Biochemist: The target is the BRO1 domain-containing protein from Heracleum sosnowskyi, and its most distinctive feature here is W36, a large aromatic side chain that a binder can cover. Residues are numbered straight along each chain shown, not by an antibody scheme.
Target sequence: MLLHLRSSSQHVRTDSEEATAPSNVASLNEHTEINWHHVQFKTTLFLAEACGRYAAQLYDKKEFGEEIAWLKKGIDALHEARKSFSKGTAHQILDAFNTSESNLKYKLERAMKENDQVYRMRVPDKEMDFPESFLALEGH
The binder is a nanobody.
Starting design: QVQLQESGGGLVQAGGSLRLSCVASGRSSRLLQVVWFRQAPGKERKFVAAIQGSITDYAESVKGRFTISRDNAKNTVHLQMNSLKPEDTAVYYCHSLLLSTLLPYWGKGTQVTVSS

Folding the sequences together gives this model.
């Protein structure tokens, strides 16, 4: 999940940070007993945030319908993943989901208002892929 | 819509091998994470193996016997199961996030039965 972030962080880290572990993999203590549900939640969070970043690029390109669609996609991903939350789900993950969802909903509300009042562009409802170059998720 | 499909289950004698596969039906969407779980009758689902990018992980009970791998050209994840034991008898499920939807999906499961 965080191989990209891990590689980027370690590239800039000092020796003292390496000695204290790159705890940006971040949960190394938690990874000694890997909970793959938590790994999947962190991946979903990363992808939802990527939806927000990609939507901002679409706004800059005046692709206002696509902007809305990508914001909805990120929100839907967070919402669906919440259905799998349990008492054992880490509080930090729950808080990150709440923050990400609130940020995306705020952006969506603005985008929909502008589109309804000004642009009137069609909002795609088809599934869409990120451009491959936009995501470095899998750490090639 | 999108469905994960497991295949490769069946009946095998102890010591034998099976190779399970997991694909997404109806599209060429990339499987981002794949986790195999198994469920014996009357038991909860238990983790078996996972792959994300180049990182793999295994339950202790299957280490050295099972190998998870990814065929990017076919967008398929495999679970090679060697030296099978009766304790490996279960329905095996794949669970994955798909790039096209950013949503998690479960397959319907494939039965693996290991006779002694």
């Amino acid at each position: 999940m965080l191989l990209h972030l891990r590689s980027s962080s370690q590239h800039v880290r000092t020796d003292s940070e390496e000695a204290t572990a790159p705890s940006n993999v971040a949960s190394l203590n938690e990874h000694t007993e890997i909970n793959w549900h938590h790994v999947q939640f962190k991946t979903t969070l990363f992808l939802a945030e990527a939806c927000g970043r990609y939507a901002a690029q679409l706004y800059d390109k005046k692709e206002f319908g696509e902007e809305i669609a990508w914001l909805k996609k990120g929100i839907d991903a967070l919402h669906e993943a919440r259905k799998s939350f349990s008492k054992g789900t880490a509080h930090q993950i729950l808080d990150a989901f709440n923050t990400s969802e609130s940020n995306l909903k705020y952006k969506l509300e603005r985008a929909m208002k502008e589109n309804d009042q000004v642009y009137r562009m069609r909002v795609p409802d088809k599934e869409m892929d990120f451009p491959e170059s936009f995501l470095a998720l899998e750490g090639h | 819509q999108v469905q994960l499909q497991e295949s490769g289950g069946g009946l095998v004698q102890a010591g034998g091998s099976l190779r399970l596969s997991c694909v997404a039906s109806g599209r060429s969407s990339r499987l981002l994470q794949v986790v195999w779980f198994r469920q014996a009758p009357g038991k909860e689902r238990k983790f078996v193996a996972a792959i994300q990018g180049s990182i793999t992980d295994y339950a202790e009970s299957v280490k050295g016997r099972f190998t998870i791998s990814r065929d990017n050209a076919k967008n398929t994840v495999h679970l090679q199961m060697n030296s099978l034991k009766p304790e490996d008898t279960a329905v095996y499920y794949c669970h994955s996030l798909l790039l096209s939807t950013l949503l998690p999906y479960w397959g319907k499961g494939t039965q693996v039965t290991v006779s002694s």
How does it sit on the target?

Structural biologist: Binder V35, F47, A50 and D57 gather around target W36. Further along, binder L102 lies against target L47, K73 and F130, while binder R27 forms a salt bridge with target E127. All of this is computed, structures and outcomes alike; nobody has measured binding.

Biochemist: The first candidate is H to L at position 95, in CDR3.

Structural biologist: It is a far poorer predicted binder, so the starting design remains the working design. H95 only grazes target Q40, and with leucine the model finds no placement it trusts. Perhaps a purely greasy side chain suits this spot beside a polar glutamine badly.

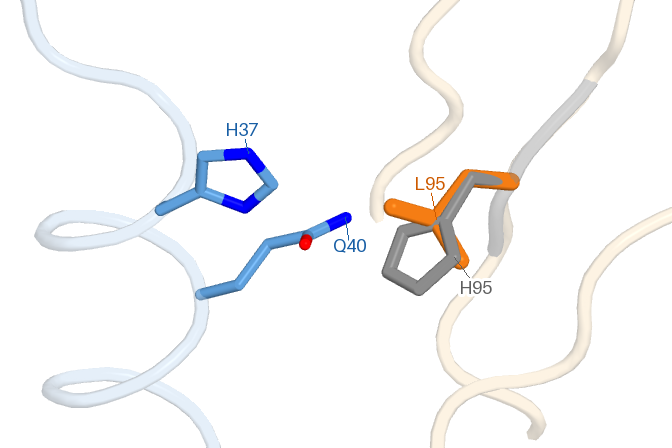
H to L at position 95, laid onto the earlier design's pose, with the old side chain gray, the new one orange and target residues H37 and Q40 blue. In every panel, a dashed line is a polar contact in that particular model; some don't hold up in repeat predictions, and the text doesn't count them.

Biochemist: What about V to W at position 35, in CDR1?

Structural biologist: As a predicted binder it is on a par with the working design, which stays. Both side chains rest against target W36. The binder shifts, though, and R27 loses its salt bridge with target E127. That loss may offset whatever the larger aromatic surface offers.

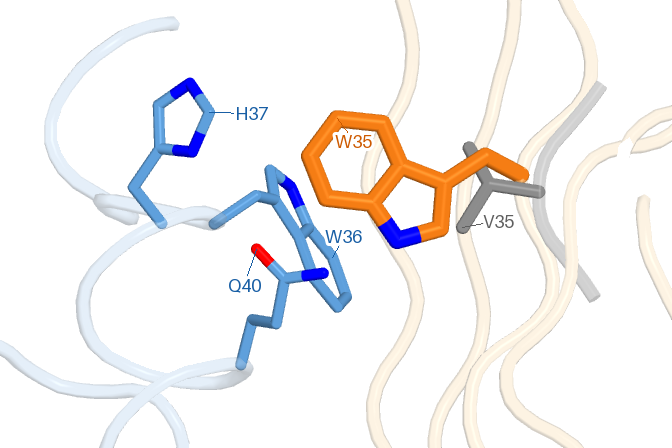
V to W at position 35, with target residues W36, H37 and Q40.

Biochemist: Next, L to A at position 99, in CDR3.

Structural biologist: This candidate is a poorer predicted binder and is set aside. L99 lightly touches target D129, F130 and L135. Alanine makes only faint contact with K73, M128 and D129, and binder Q33 comes away from target Q40 as the pose moves. The likely cause is lost greasy bulk.

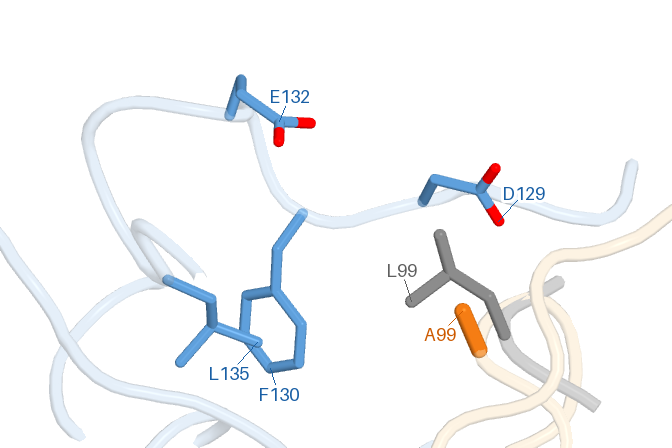
L to A at position 99, with target residues D129, F130, E132 and L135.

Biochemist: Back at position 95, how does H to T do?

Structural biologist: Far poorer as a predicted binder, so the working design is unchanged. Again the model cannot settle on a reliable pose. Threonine is polar, so polarity alone doesn't seem to be enough; it is also smaller than histidine and lacks the ring.

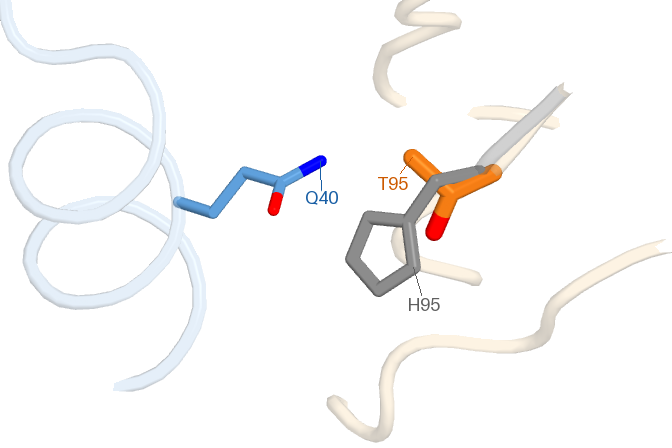
H to T at position 95, laid onto the earlier design's pose, with target residue Q40.

Biochemist: And S to N at position 100, in CDR3?

Structural biologist: There is little to choose between the two as predicted binders, and the working design is kept. The backbone at position 100 holds its hydrogen bond to target K73 either way. Asparagine adds one to target E127, and binder H95 settles against target Q40, but binder Q33 lets go of that same glutamine. The gains and the loss may roughly cancel.

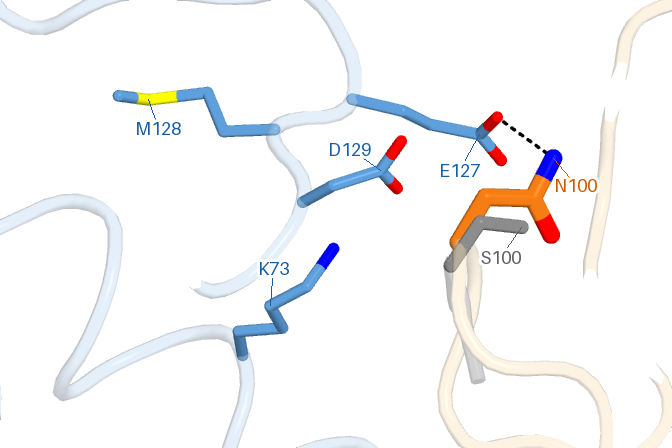
S to N at position 100, with target residues K73, E127, M128 and D129.

Biochemist: Now L to K at position 99.

Structural biologist: It is a poorer predicted binder, and the working design stands. Leucine's light contacts with target D129, F130 and L135 give way to a pose the model can't vouch for. Target D129 is acidic, yet a positive charge brings no predicted benefit, perhaps because F130 and L135 favor a greasy neighbor.

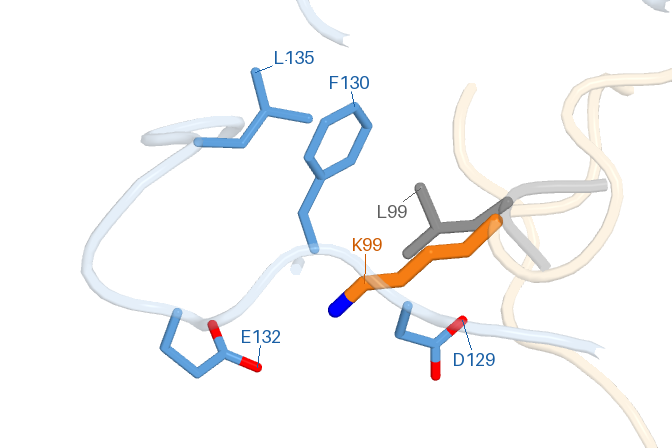
L to K at position 99, with target residues D129, F130, E132 and L135.

Biochemist: Consider L to I at position 102, in CDR3.

Structural biologist: This one is a better predicted binder and becomes the working design. L102 touches target L47, K73 and F130; isoleucine keeps all three and adds T44 and A77. Binder L99 also reaches target L47. The two side chains are equally greasy, so the branched shape probably fits this surface better.

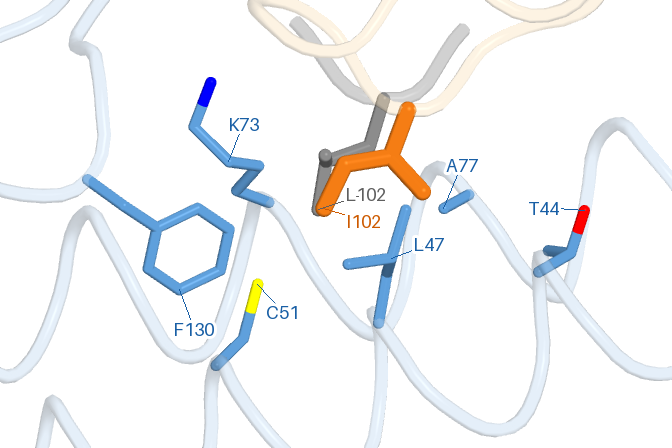
L to I at position 102, with target residues T44, L47, C51, K73, A77 and F130.

Biochemist: With I102 in place, what does L to Q at position 99 do?

Structural biologist: It makes a far poorer predicted binder, so I102 goes forward without it. L99 now rests on target L47 and L135, and glutamine keeps only L135. Binder R27 also loses a salt bridge with target D129, and I102 leaves T44. A polar side chain is probably a poor match for two leucines.

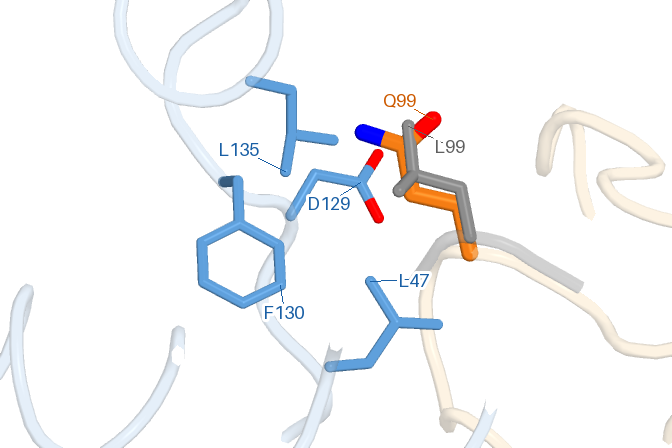
L to Q at position 99, with target residues L47, D129, F130 and L135.

Biochemist: The neighboring candidate is L to F at position 103, also in CDR3.

Structural biologist: Here we get a better predicted binder, and F103 joins the working design. L103 lies against target E80; phenylalanine covers A77, E80 and A81. Some contacts are lost elsewhere, including L99 with target L47 and I102 with T44. The broader aromatic surface is a plausible source of the gain.

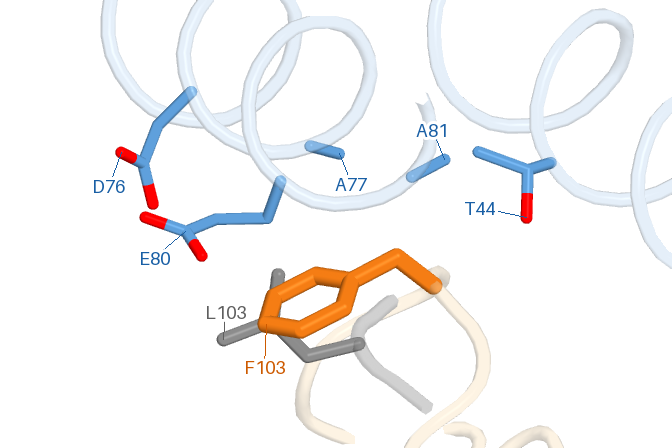
L to F at position 103, with target residues T44, D76, A77, E80 and A81.

Biochemist: Then I to S at position 102.

Structural biologist: It is a far poorer predicted binder, and I102 is retained. The isoleucine side chain nestles against target L47, K73 and A77, while its backbone hydrogen-bonds to T44. With serine, no dependable pose emerges. A small polar side chain probably can't replace the greasy contact.

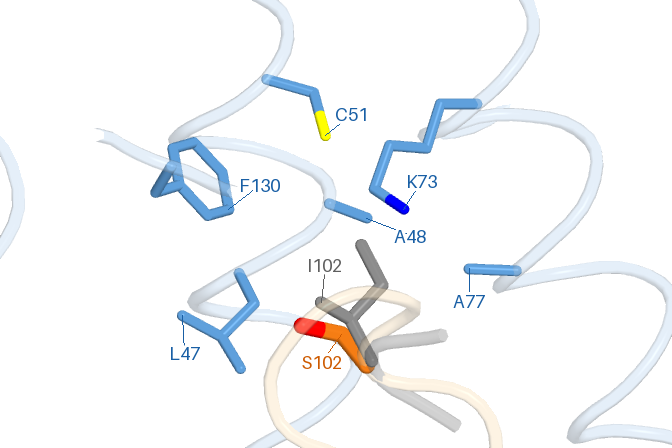
I to S at position 102, laid onto the earlier design's pose, with target residues L47, A48, C51, K73, A77 and F130.

Biochemist: How about P to T at position 104, at the end of CDR3?

Structural biologist: It is a better predicted binder, so T104 is carried forward. Its own contacts don't explain why: P104 rests on target Q40 and F41, whereas threonine just brushes Q40. But the pose shifts, returning L99 to target L47 and I102 to T44. The benefit may therefore be indirect.

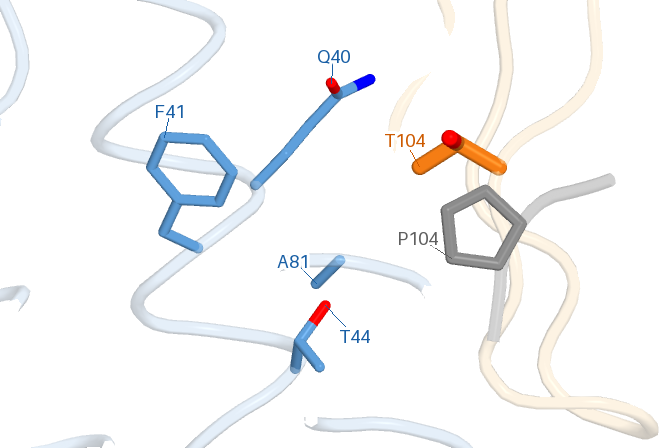
P to T at position 104, with target residues Q40, F41, T44 and A81.

Biochemist: Turn to CDR2, with D to S at position 57.

Structural biologist: The result is a far poorer predicted binder, and D57 stays. Aspartate and serine both lie against target W36, so the local contact looks preserved. Binder L99 does lose target L47 as the pose moves. Losing the negative charge may matter, but the contacts don't account for so large a drop.

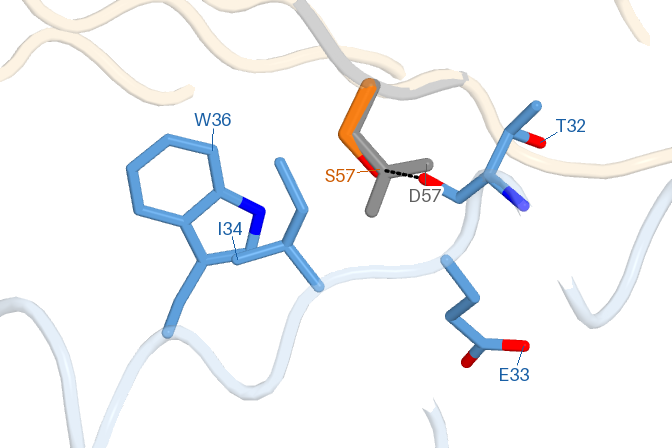
D to S at position 57, with the old binder laid onto the new pose and target residues T32, E33, I34 and W36.

Biochemist: What of S to L at position 96, in CDR3?

Structural biologist: That too is a far poorer predicted binder, so S96 is kept. Either side chain makes only slight contact with target Q40. Binder F37 and W106 gain target H37, while Q33 loses V39. Leucine's greasy bulk may be unwelcome here, though the contacts leave the size of the drop unexplained.

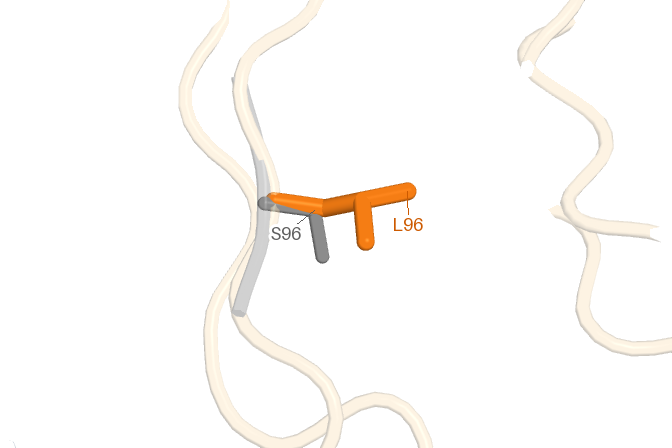
S to L at position 96, with the old binder laid onto the new pose and no target residue close enough to be drawn.

Biochemist: Position 35 again, this time V to I.

Structural biologist: It is a better predicted binder, and I35 enters the working design. Valine and isoleucine both sit against target W36. The pose adjusts, T104 now rests on target Q40, and Q33 leaves V39. Isoleucine's slightly larger greasy surface may suit the tryptophan.

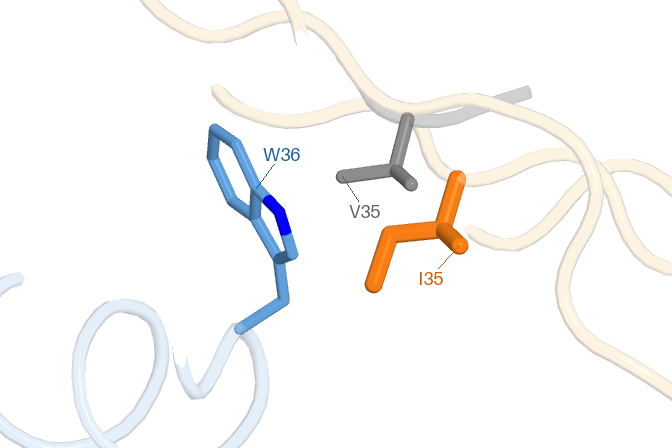
V to I at position 35, with target residue W36.

Biochemist: And Q to T at position 52, in CDR2?

Structural biologist: Far poorer as a predicted binder, so Q52 remains. It lies along target W36 and hydrogen-bonds to target T43; with threonine, the model gives no pose to rely on. Threonine is polar too, but shorter, and may not span both contacts.

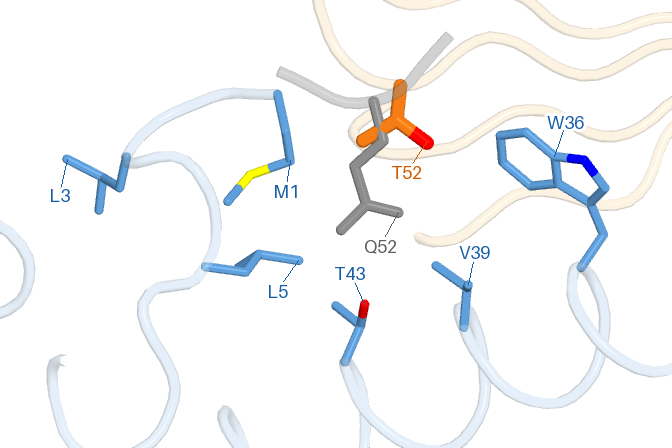
Q to T at position 52, with target residues M1, L3, L5, W36, V39 and T43.

Biochemist: Next is Q to R at position 33, in CDR1.

Structural biologist: This is a far poorer predicted binder, and Q33 is kept. Q33 touches target W36 and Q40, with hydrogen bonds to Q40 and to the backbone of W36. Arginine holds on to Q40 and gains T43 and V39, but loses the bond to the W36 backbone. Binder Q52 also gives up both W36 and T43. The larger, charged side chain may be crowding its neighbors.

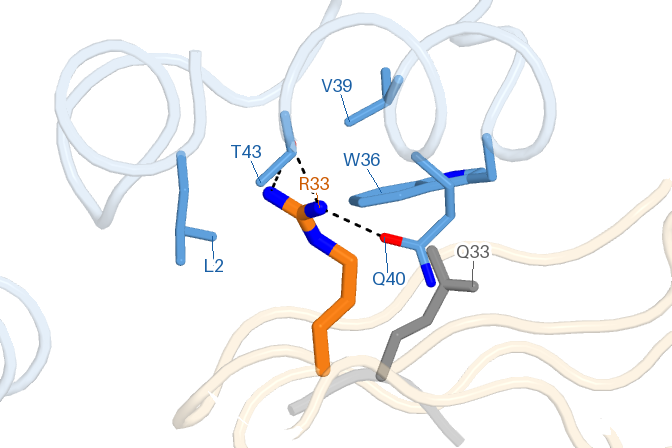
Q to R at position 33, with target residues L2, W36, V39, Q40 and T43.

Biochemist: And I to P at position 102?

Structural biologist: It is a far poorer predicted binder, and the working design holds. I102 touches target T44, L47, K73 and A77; proline leaves the model without a trustworthy pose. Its rigid ring probably can't fill the space as isoleucine does.

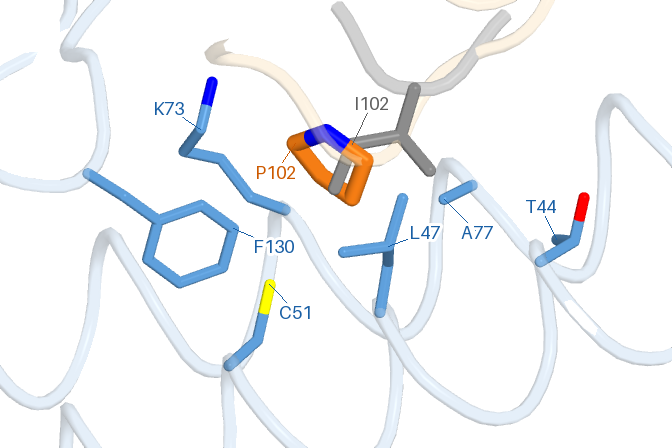
I to P at position 102, with target residues T44, L47, C51, K73, A77 and F130.

Biochemist: Which design comes out best overall?

Structural biologist: The one carrying I35, I102, F103 and T104, a far better predicted binder than the starting design.
Final design: QVQLQESGGGLVQAGGSLRLSCVASGRSSRLLQVIWFRQAPGKERKFVAAIQGSITDYAESVKGRFTISRDNAKNTVHLQMNSLKPEDTAVYYCHSLLLSTIFTYWGKGTQVTVSS

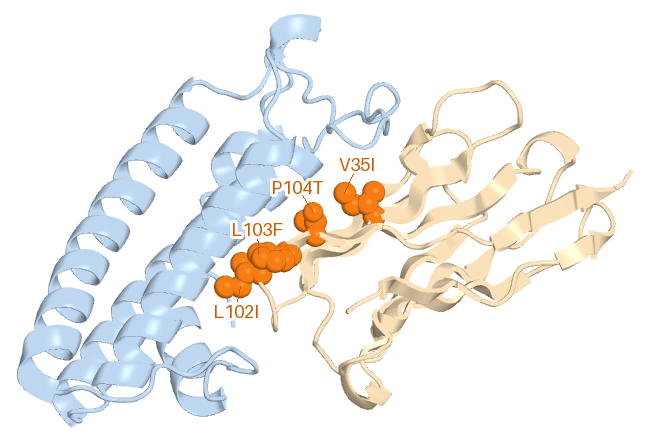
The whole final complex, with the target pale blue, the binder pale orange and the side chains that differ from the start shown as orange spheres.

Biochemist: So what does this target want from a binder?

Structural biologist: The predictions favor a greasy, well-shaped CDR3. Position 102 wants isoleucine against target T44, L47, K73 and A77: leucine is predicted to be weaker, and serine and proline much weaker. Position 99 wants leucine, since alanine, lysine and glutamine all do worse. Position 103 favors phenylalanine over leucine, beside target D76, A77 and E80.

Around target W36, position 35 favors isoleucine over valine, while tryptophan, tried in an earlier design, brought no gain over valine. Glutamine at 33 and 52 supplies polar contacts that the arginine and threonine tried there don't replace.

Keep H95, which hydrogen-bonds to target Q40 in the final model, and keep D57 and S96, though the reasons for those two are less clear. Threonine at 104 is favored over proline, perhaps indirectly. Asparagine at 100 is neutral. R27 and R30 form salt bridges with acidic target residues E127, D129 and E132; neither arginine was varied, so their importance is an inference.

Above all, avoid polar or undersized side chains at 99 and 102, and greasy ones at 95 and 96.